Interviewer: What chemical problem does this site pose?

Designer: The target, a DUF2795 domain-containing protein from Intrasporangiaceae, presents helices where leucines and alanines lie among charged residues. Our nanobody must cover nonpolar surface without stranding those charges. Every structure and binding effect here is inferred by computation, not measured.

Interviewer: The target sequence is: MTDEEVRRMTMVHPAPGTTGDRADGSLAADLADLRLVLADQSFPARQDDLIAACLGRGTPSRLCCRLAKLSREAVYDDLGQVLADVEAAALATG

The starting nanobody is: DVQLQASGGGSVQAGGSLRLSCVASQNISSFLSMGWYRQVPGSQRERVALIYDDSPSYAGSVEGRFTISRDNAKNSIYLQMNNLKPEDSAVYYCRALDEEIYWGQGTQVTVSS

Backbone model:
């Protein structure tokens, strides 16, 4: 089966609302936005603390979705650790 | 366009040390973060060490053995790799982040038992 035949046969995209979540083009912007949104966050912090801060500021749901992919059990000592894990989760699914 | 030049790779015996360097073509203080990824053929790139605002973060497999550092005056970051193990063998890539992600050329690290 050729690549053209495969392309022609299947055009199924992920559900709407997931298409841009893992795009590398938006990851850098999302990391920059999270840095600003969480600039005053107290540490140590867990995922729930970070999501609450994000929701409390009325941020786009895409940013909260990035945080939702973090481990519920991780305890972060600073914002840099949070951003590094957000990036790692995005690139691992790539 | 941002250029990243990685160097310092090589062959070393298990337990040895290497230091990787990455020089940027522009002022690195303008990046949100810089860091190192590594890749073994047939696998995806994995995070090794990143710096966001002078806050380092490490993969669990290298924590305590590797140290990332930044020298803004030299537009460089470094990765000091101590107590190297055969499983650390990979191509190491420098990465910089602002509104886009920039990748350097890889530098090969080979650790023999």
């Amino acid at each position: 089966m050729t690549d053209e035949e495969v392309r022609r046969m299947t055009m199924v995209h992920p559900a709407p609302g997931t298409t841009g979540d893992r795009a590398d083009g938006s990851l850098a912007a999302d990391l920059a936005d999270l840095r600003l949104v969480l600039a005053d966050q107290s540490f140590p912090a867990r995922q729930d603390d970070l999501i609450a801060a994000c929701l409390g500021r009325g941020t786009p749901s895409r940013l909260c979705c990035r945080l939702a992919k973090l481990s519920r059990e991780a305890v972060y000592d600073d914002l840099g650790q949070v951003l590094a894990d957000v990036e790692a989760a995005a690139l691992a699914t790539g | 366009d941002v250029q990243l030049q990685a160097s310092g790779g090589g062959s070393v015996q298990a337990g040895g040390s290497l230091r990787l360097s990455c020089v940027a073509s522009q002022n690195i203080s303008s990046f949100l973060s810089m860091g190192w990824y590594r890749q073994v053929p047939g696998s995806q790139r994995e995070r090794v060490a990143l710096i966001y605002d002078d806050s380092p973060s490490y993969a669990g497999s290298v924590e305590g053995r590797f140290t990332i550092s930044r020298d803004n005056a030299k537009n460089s970051i470094y990765l000091q790799m101590n107590n190297l193990k055969p499983e650390d063998s990979a191509v190491y890539y420098c990465r910089a982040l602002d509104e886009e992600i920039y990748w350097g050329q890889g530098t090969q690290v080979t650790v023999s038992s």

Numbering runs sequentially along each chain, not by an antibody scheme. What happens with p.Ser55Arg in CDR2 and p.Leu97Phe in CDR3?

Designer: Predicted binding is reduced. Ser55 hydrogen-bonds to target Asp78, and Leu97 rests against target Ala28 and Leu31. Either larger replacement might crowd the interface, but the candidate has no reliable pose to inspect.

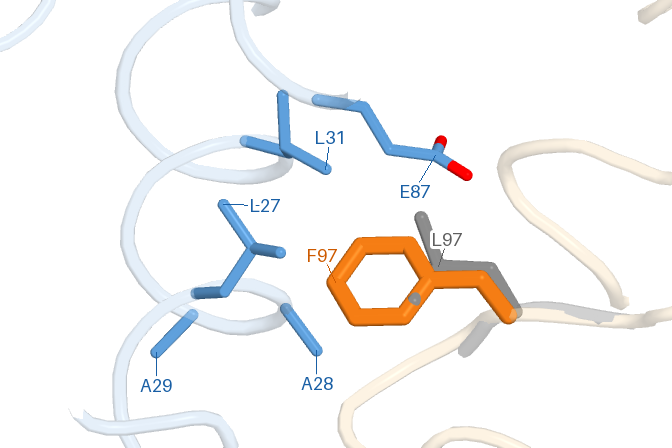
Binder p.Leu97Phe overlaid on the incumbent's pose near target Ala28 and Leu31, with the old side chain gray, the new orange and target residues blue. Here and below, any dashes link polar atoms that lie close in one sampled model; the text goes by what most predictions agree on, which may be fewer bonds.

Interviewer: And p.Leu32Trp in CDR1, with p.Ser55Leu and p.Pro56Ser?

Designer: Predicted binding is weaker, and placement is uncertain. Leu32 fits against target Leu31, Ala32 and Arg35, where tryptophan may be too bulky. Leucine cannot supply Ser55's hydrogen bond, while Pro56 has no consistent contact to lose.

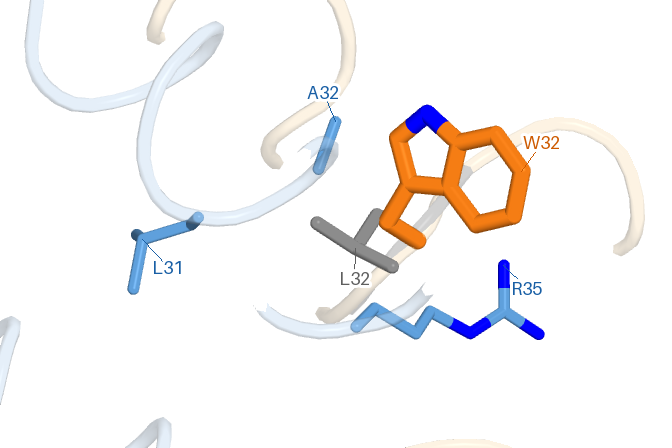
Binder p.Leu32Trp overlaid on the incumbent's pose near target Leu31, Ala32 and Arg35.

Interviewer: What about p.Tyr52Leu alone, in CDR2?

Designer: It is inferior by the score, with no dependable pose. Tyr52 covers target Gly80, Leu83 and Ala84 and hydrogen-bonds to Glu87. Leucine lacks both ring and donor, which probably explains the loss.

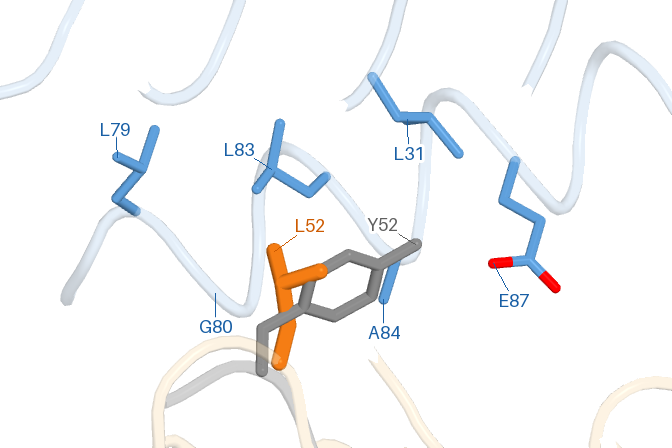
Binder p.Tyr52Leu overlaid on the incumbent's pose near target Leu83, Ala84 and Glu87.

Interviewer: And p.Leu97Ser?

Designer: Predicted binding is reduced, again without a trustworthy placement. Small, polar serine presumably cannot replace leucine's cover over target Ala28 and Leu31.

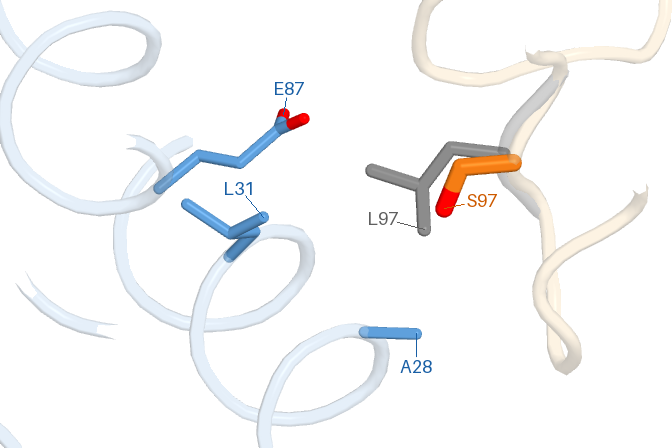
Binder p.Leu97Ser overlaid on the incumbent's pose near target Ala28 and Leu31.

Interviewer: How do p.Ser57Asn in CDR2 and p.Asp98Leu in CDR3 fare?

Designer: Predicted binding is improved, so this becomes the incumbent. Asn57 packs against target Ala84, which serine only grazes; position 98 merely brushes target Ala28 either way. The pose shifts, adding framework contacts: Gln44 hydrogen-bonds to the target's Ala92 backbone, Arg47 meets its Ala88, and Trp103 its Leu91. Neither edit can take sole credit.

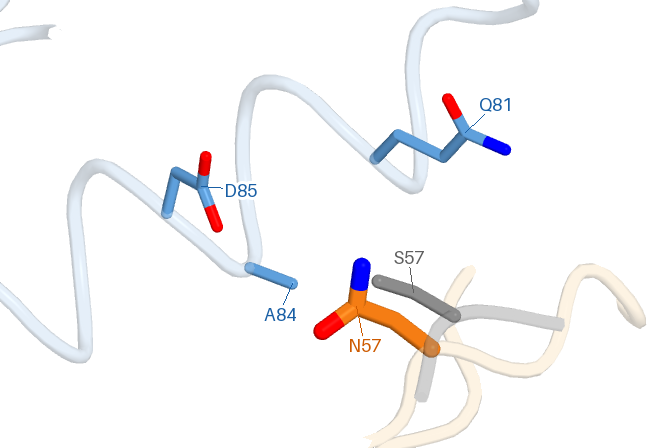
Binder p.Ser57Asn beside target Gln81, Ala84 and Asp85.

Interviewer: What of p.Arg95Lys with p.Ile101Thr, both in CDR3?

Designer: The candidate is inferior by the score. Lysine keeps the salt bridge to target Glu87, which also gains contacts from binder Ser33 and Leu50. But threonine only skims target Leu27, where isoleucine packs, so lost nonpolar cover is a plausible cause.

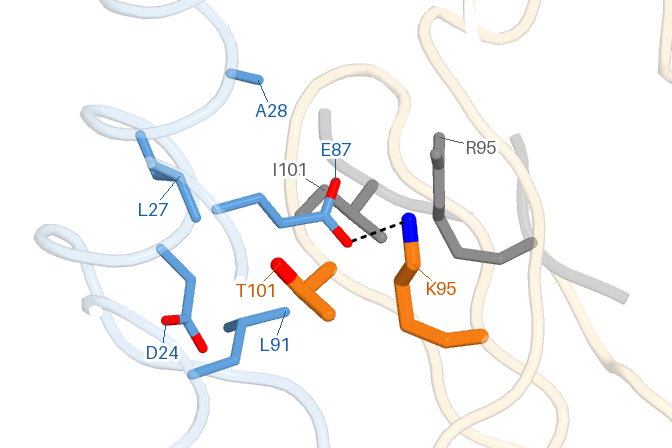
Binder p.Ile101Thr and p.Arg95Lys near target Leu27, Glu87 and Leu91.

Interviewer: Take p.Leu50Met in CDR2, with p.Leu97Tyr and p.Glu99His in CDR3.

Designer: Predicted binding is much weaker, and no credible pose emerges. Leu50 sits on target Ala84, while Glu99 hardly reaches target Ala28. Position 97's patch may not accommodate a ring, though the edits cannot be separated.

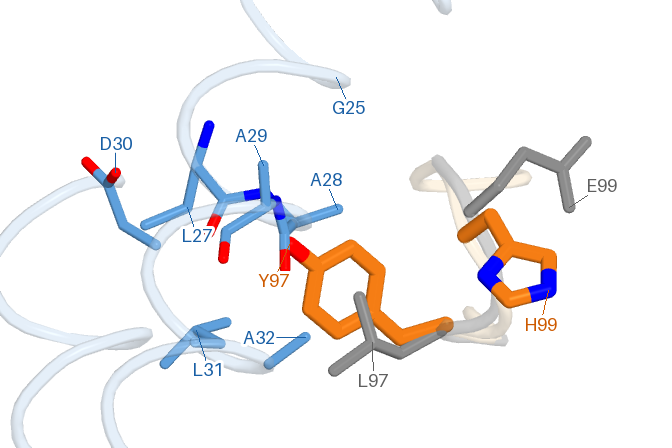
Binder p.Leu97Tyr and p.Glu99His overlaid on the incumbent's pose near target Ala28 and Leu31.

Interviewer: And p.Glu99Ser alone?

Designer: Predicted binding is essentially unchanged, and the incumbent stays. Both side chains only brush target Ala28, so this charge seems dispensable.

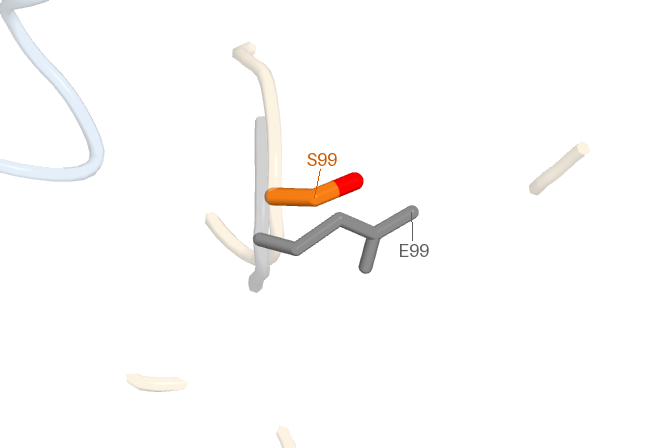
Binder p.Glu99Ser, with no target residue close enough to draw.

Interviewer: What about p.Glu99Asp?

Designer: It is about level by the score and is not kept. The shorter acid grazes target Gly25 and Ala28, and binder Arg95 loses its packing on target Glu87 at no evident cost.

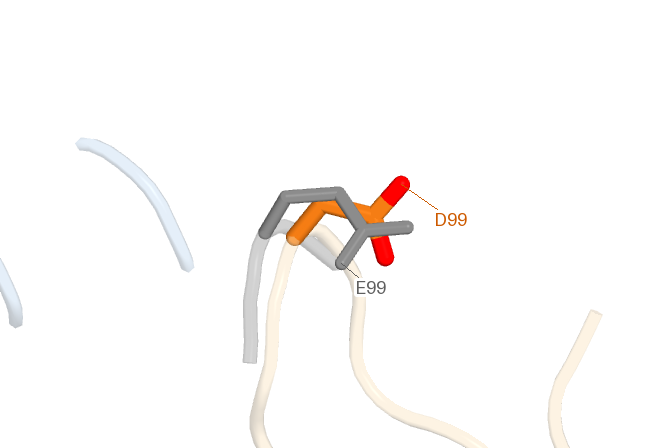
Binder p.Glu99Asp, with no target residue near enough to show.

Interviewer: Consider p.Leu50Tyr with p.Ser55Gly.

Designer: Predicted binding is sharply reduced, with placement unresolved. Tyrosine may crowd target Ala84, and glycine removes the hydroxyl that bonds to target Asp78.

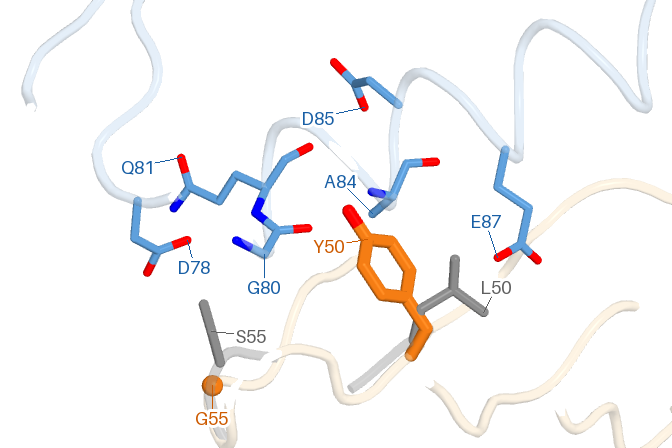
Binder p.Leu50Tyr and p.Ser55Gly overlaid on the incumbent's pose near target Asp78 and Ala84.

Interviewer: How about p.Tyr52Trp, p.Pro56Ile and p.Arg95His?

Designer: Predicted binding is much stronger, and all three enter the incumbent. Trp52 keeps tyrosine's contacts, including the hydrogen bond to target Glu87, and extends to target Leu31 and Arg35. His95 replaces the Glu87 salt bridge with a hydrogen bond; Ile56 makes no persistent contact. As the pose shifts, binder Ser33 bonds to Glu87, Ser55 and Asn57 pack against target Gly80 and Gln81 respectively, and Gln44 loses its bond. The broader ring may help, but this candidate cannot isolate it.

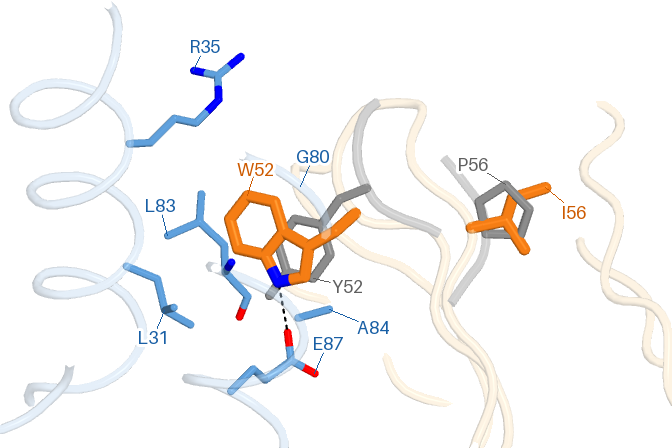
Binder p.Tyr52Trp and p.Pro56Ile near target Leu31, Arg35 and Glu87, with the old binder overlaid on the new pose.

Interviewer: And p.Ser55Asn with p.Glu99Arg?

Designer: This is far inferior by the score and lacks a reliable pose. Ser55 lies against target Gly80 while bonding to Asp78, a spot that may be too tight for asparagine. Arg99 could also contribute, since the tolerated replacements there are small and not positive.

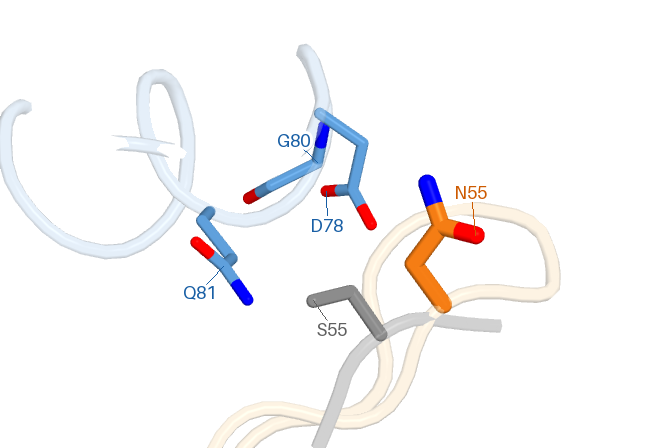
Binder p.Ser55Asn near target Asp78, Gly80 and Gln81.

Interviewer: What do p.Leu50Val, p.Asp53Glu and p.Asn57Tyr do in CDR2?

Designer: Predicted binding is greatly reduced. Shorter Val50 leaves target Ala84, and Glu53 keeps the salt bridge to target Arg35 but not the packing. Tyr57 adds a bond to the target's Gln81 backbone. The pose shifts, and despite some new packing, binder Tyr37 and Trp52 lose their hydrogen bonds to target Glu87, probably a costly trade.

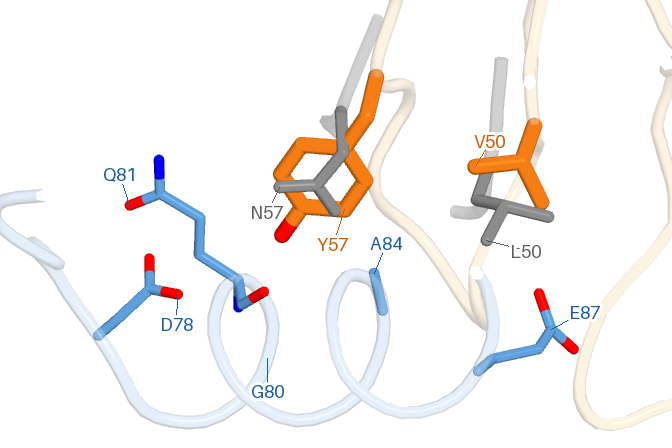
Binder p.Asn57Tyr and p.Leu50Val near target Gln81, Ala84 and Glu87.

Interviewer: And p.Leu32Glu alone?

Designer: Predicted binding is far weaker. Glutamate forms a salt bridge with target Arg35 but gives up leucine's packing there and on target Ala32. The shifted pose also pulls binder Leu97 off target Leu31. New hydrogen bonds to target Gln81 and Thr93 apparently cannot repay the lost cover.

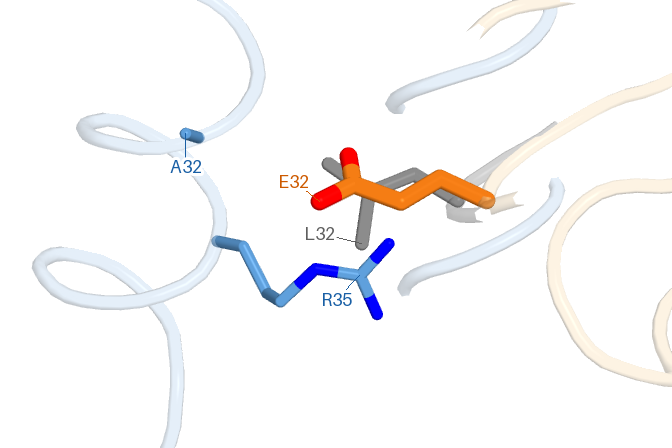
Binder p.Leu32Glu beside target Ala32 and Arg35.

Interviewer: What about p.Asn27Lys and p.Leu32Phe in CDR1, with p.Leu97Lys?

Designer: By the score it is far inferior. The nanobody adopts a different pose, with Phe32 on target Ser61 and Lys97 against target Leu55 and the Thr59 backbone. Binder position 27 has no lasting contact either way. Replacing both leucines may undermine the original fit.

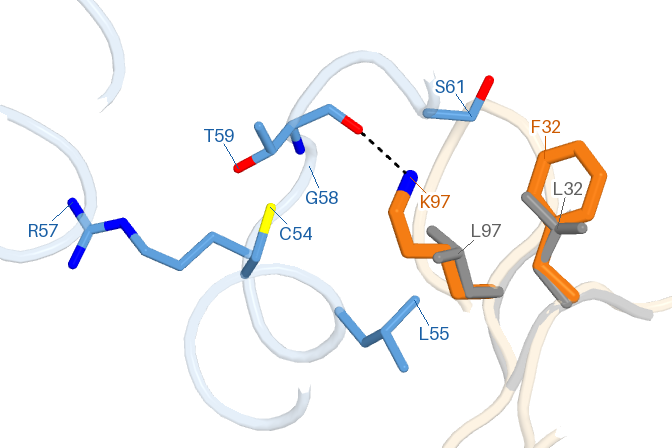
Binder p.Leu97Lys and p.Leu32Phe near target Leu55, Thr59 and Ser61, with the old binder overlaid on the new pose.

Interviewer: What happens with p.Trp52Tyr?

Designer: Predicted binding is much reduced. Tyrosine still bonds to target Glu87 and covers Gly80, Leu83 and Ala84, but no longer reaches Leu31 and Arg35. This single reversal shows that tryptophan matters in the incumbent, probably by spanning both helices.

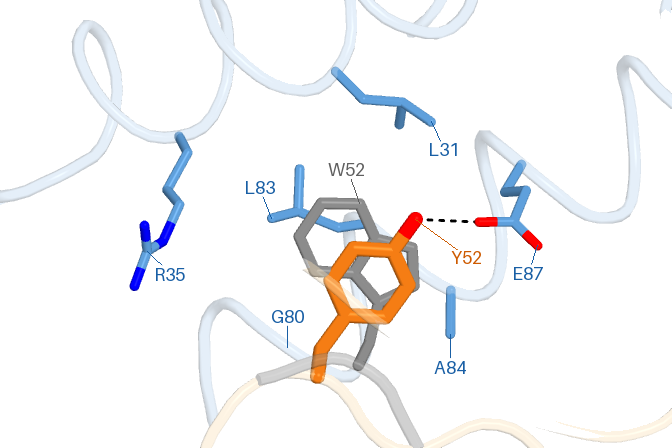
Binder p.Trp52Tyr near target Leu31, Arg35, Leu83 and Glu87.

Interviewer: And p.Leu97Ile?

Designer: Predicted binding is improved, and the edit joins the incumbent. Isoleucine keeps target Ala28 and exchanges Leu31 for Glu87. Binder Leu50 also packs against Glu87, while Ser55 and the Ile56 backbone bond to target Gln81. The different branching may seat the nanobody better, although those Gln81 bonds also appear with p.Leu32Glu and cannot alone explain the gain.

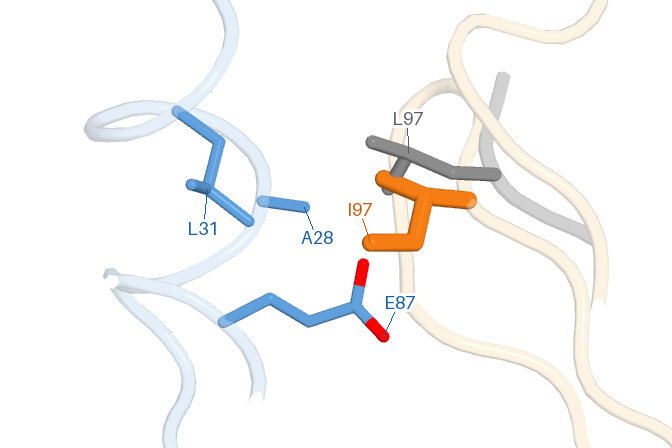
Binder p.Leu97Ile near target Ala28, Leu31 and Glu87.

Interviewer: Which design is best overall?

Designer: That one, carrying p.Tyr52Trp, p.Pro56Ile, p.Ser57Asn, p.Arg95His, p.Leu97Ile and p.Asp98Leu. Its interface is confidently modelled, and predicted binding is much stronger than at the start.

Its sequence is: DVQLQASGGGSVQAGGSLRLSCVASQNISSFLSMGWYRQVPGSQRERVALIWDDSINYAGSVEGRFTISRDNAKNSIYLQMNNLKPEDSAVYYCHAILEEIYWGQGTQVTVSS

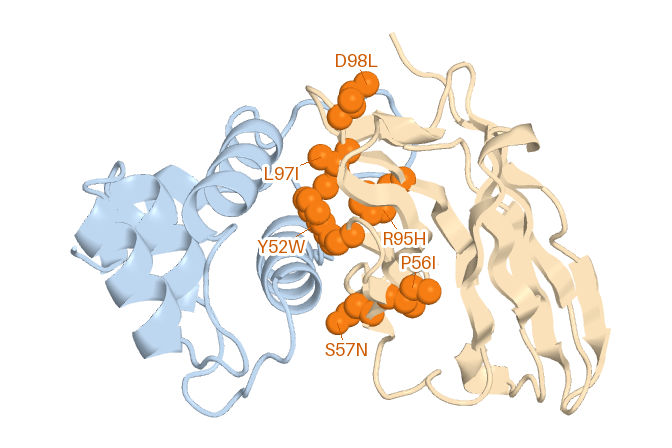
The final complex, with the target pale blue, the binder pale orange and side chains differing from the start as orange spheres.

Interviewer: So what does this target want from a binder?

Designer: The predictions favor tryptophan at binder position 52, spanning the helices and donating a hydrogen bond to target Glu87, which binder Tyr37 and His95 also engage. They favor medium aliphatic side chains at binder positions 32, 50, 97 and 101, covering target Ala32, Ala84, Ala28 and Leu27 respectively. Binder Ser55 and Asn57 supply compact polar groups around target Asp78 and Gln81, while Asp53 and Arg47 pair with target Arg35 and Asp85. Binder position 99 tolerates serine or either acid.

They disfavor a smaller side chain at 52, serine at 97, and trading packing for a salt bridge at 32. Aromatic rings at 32, 50 or 97 and replacements of Ser55 also look unfavorable, though that evidence comes only from combined edits.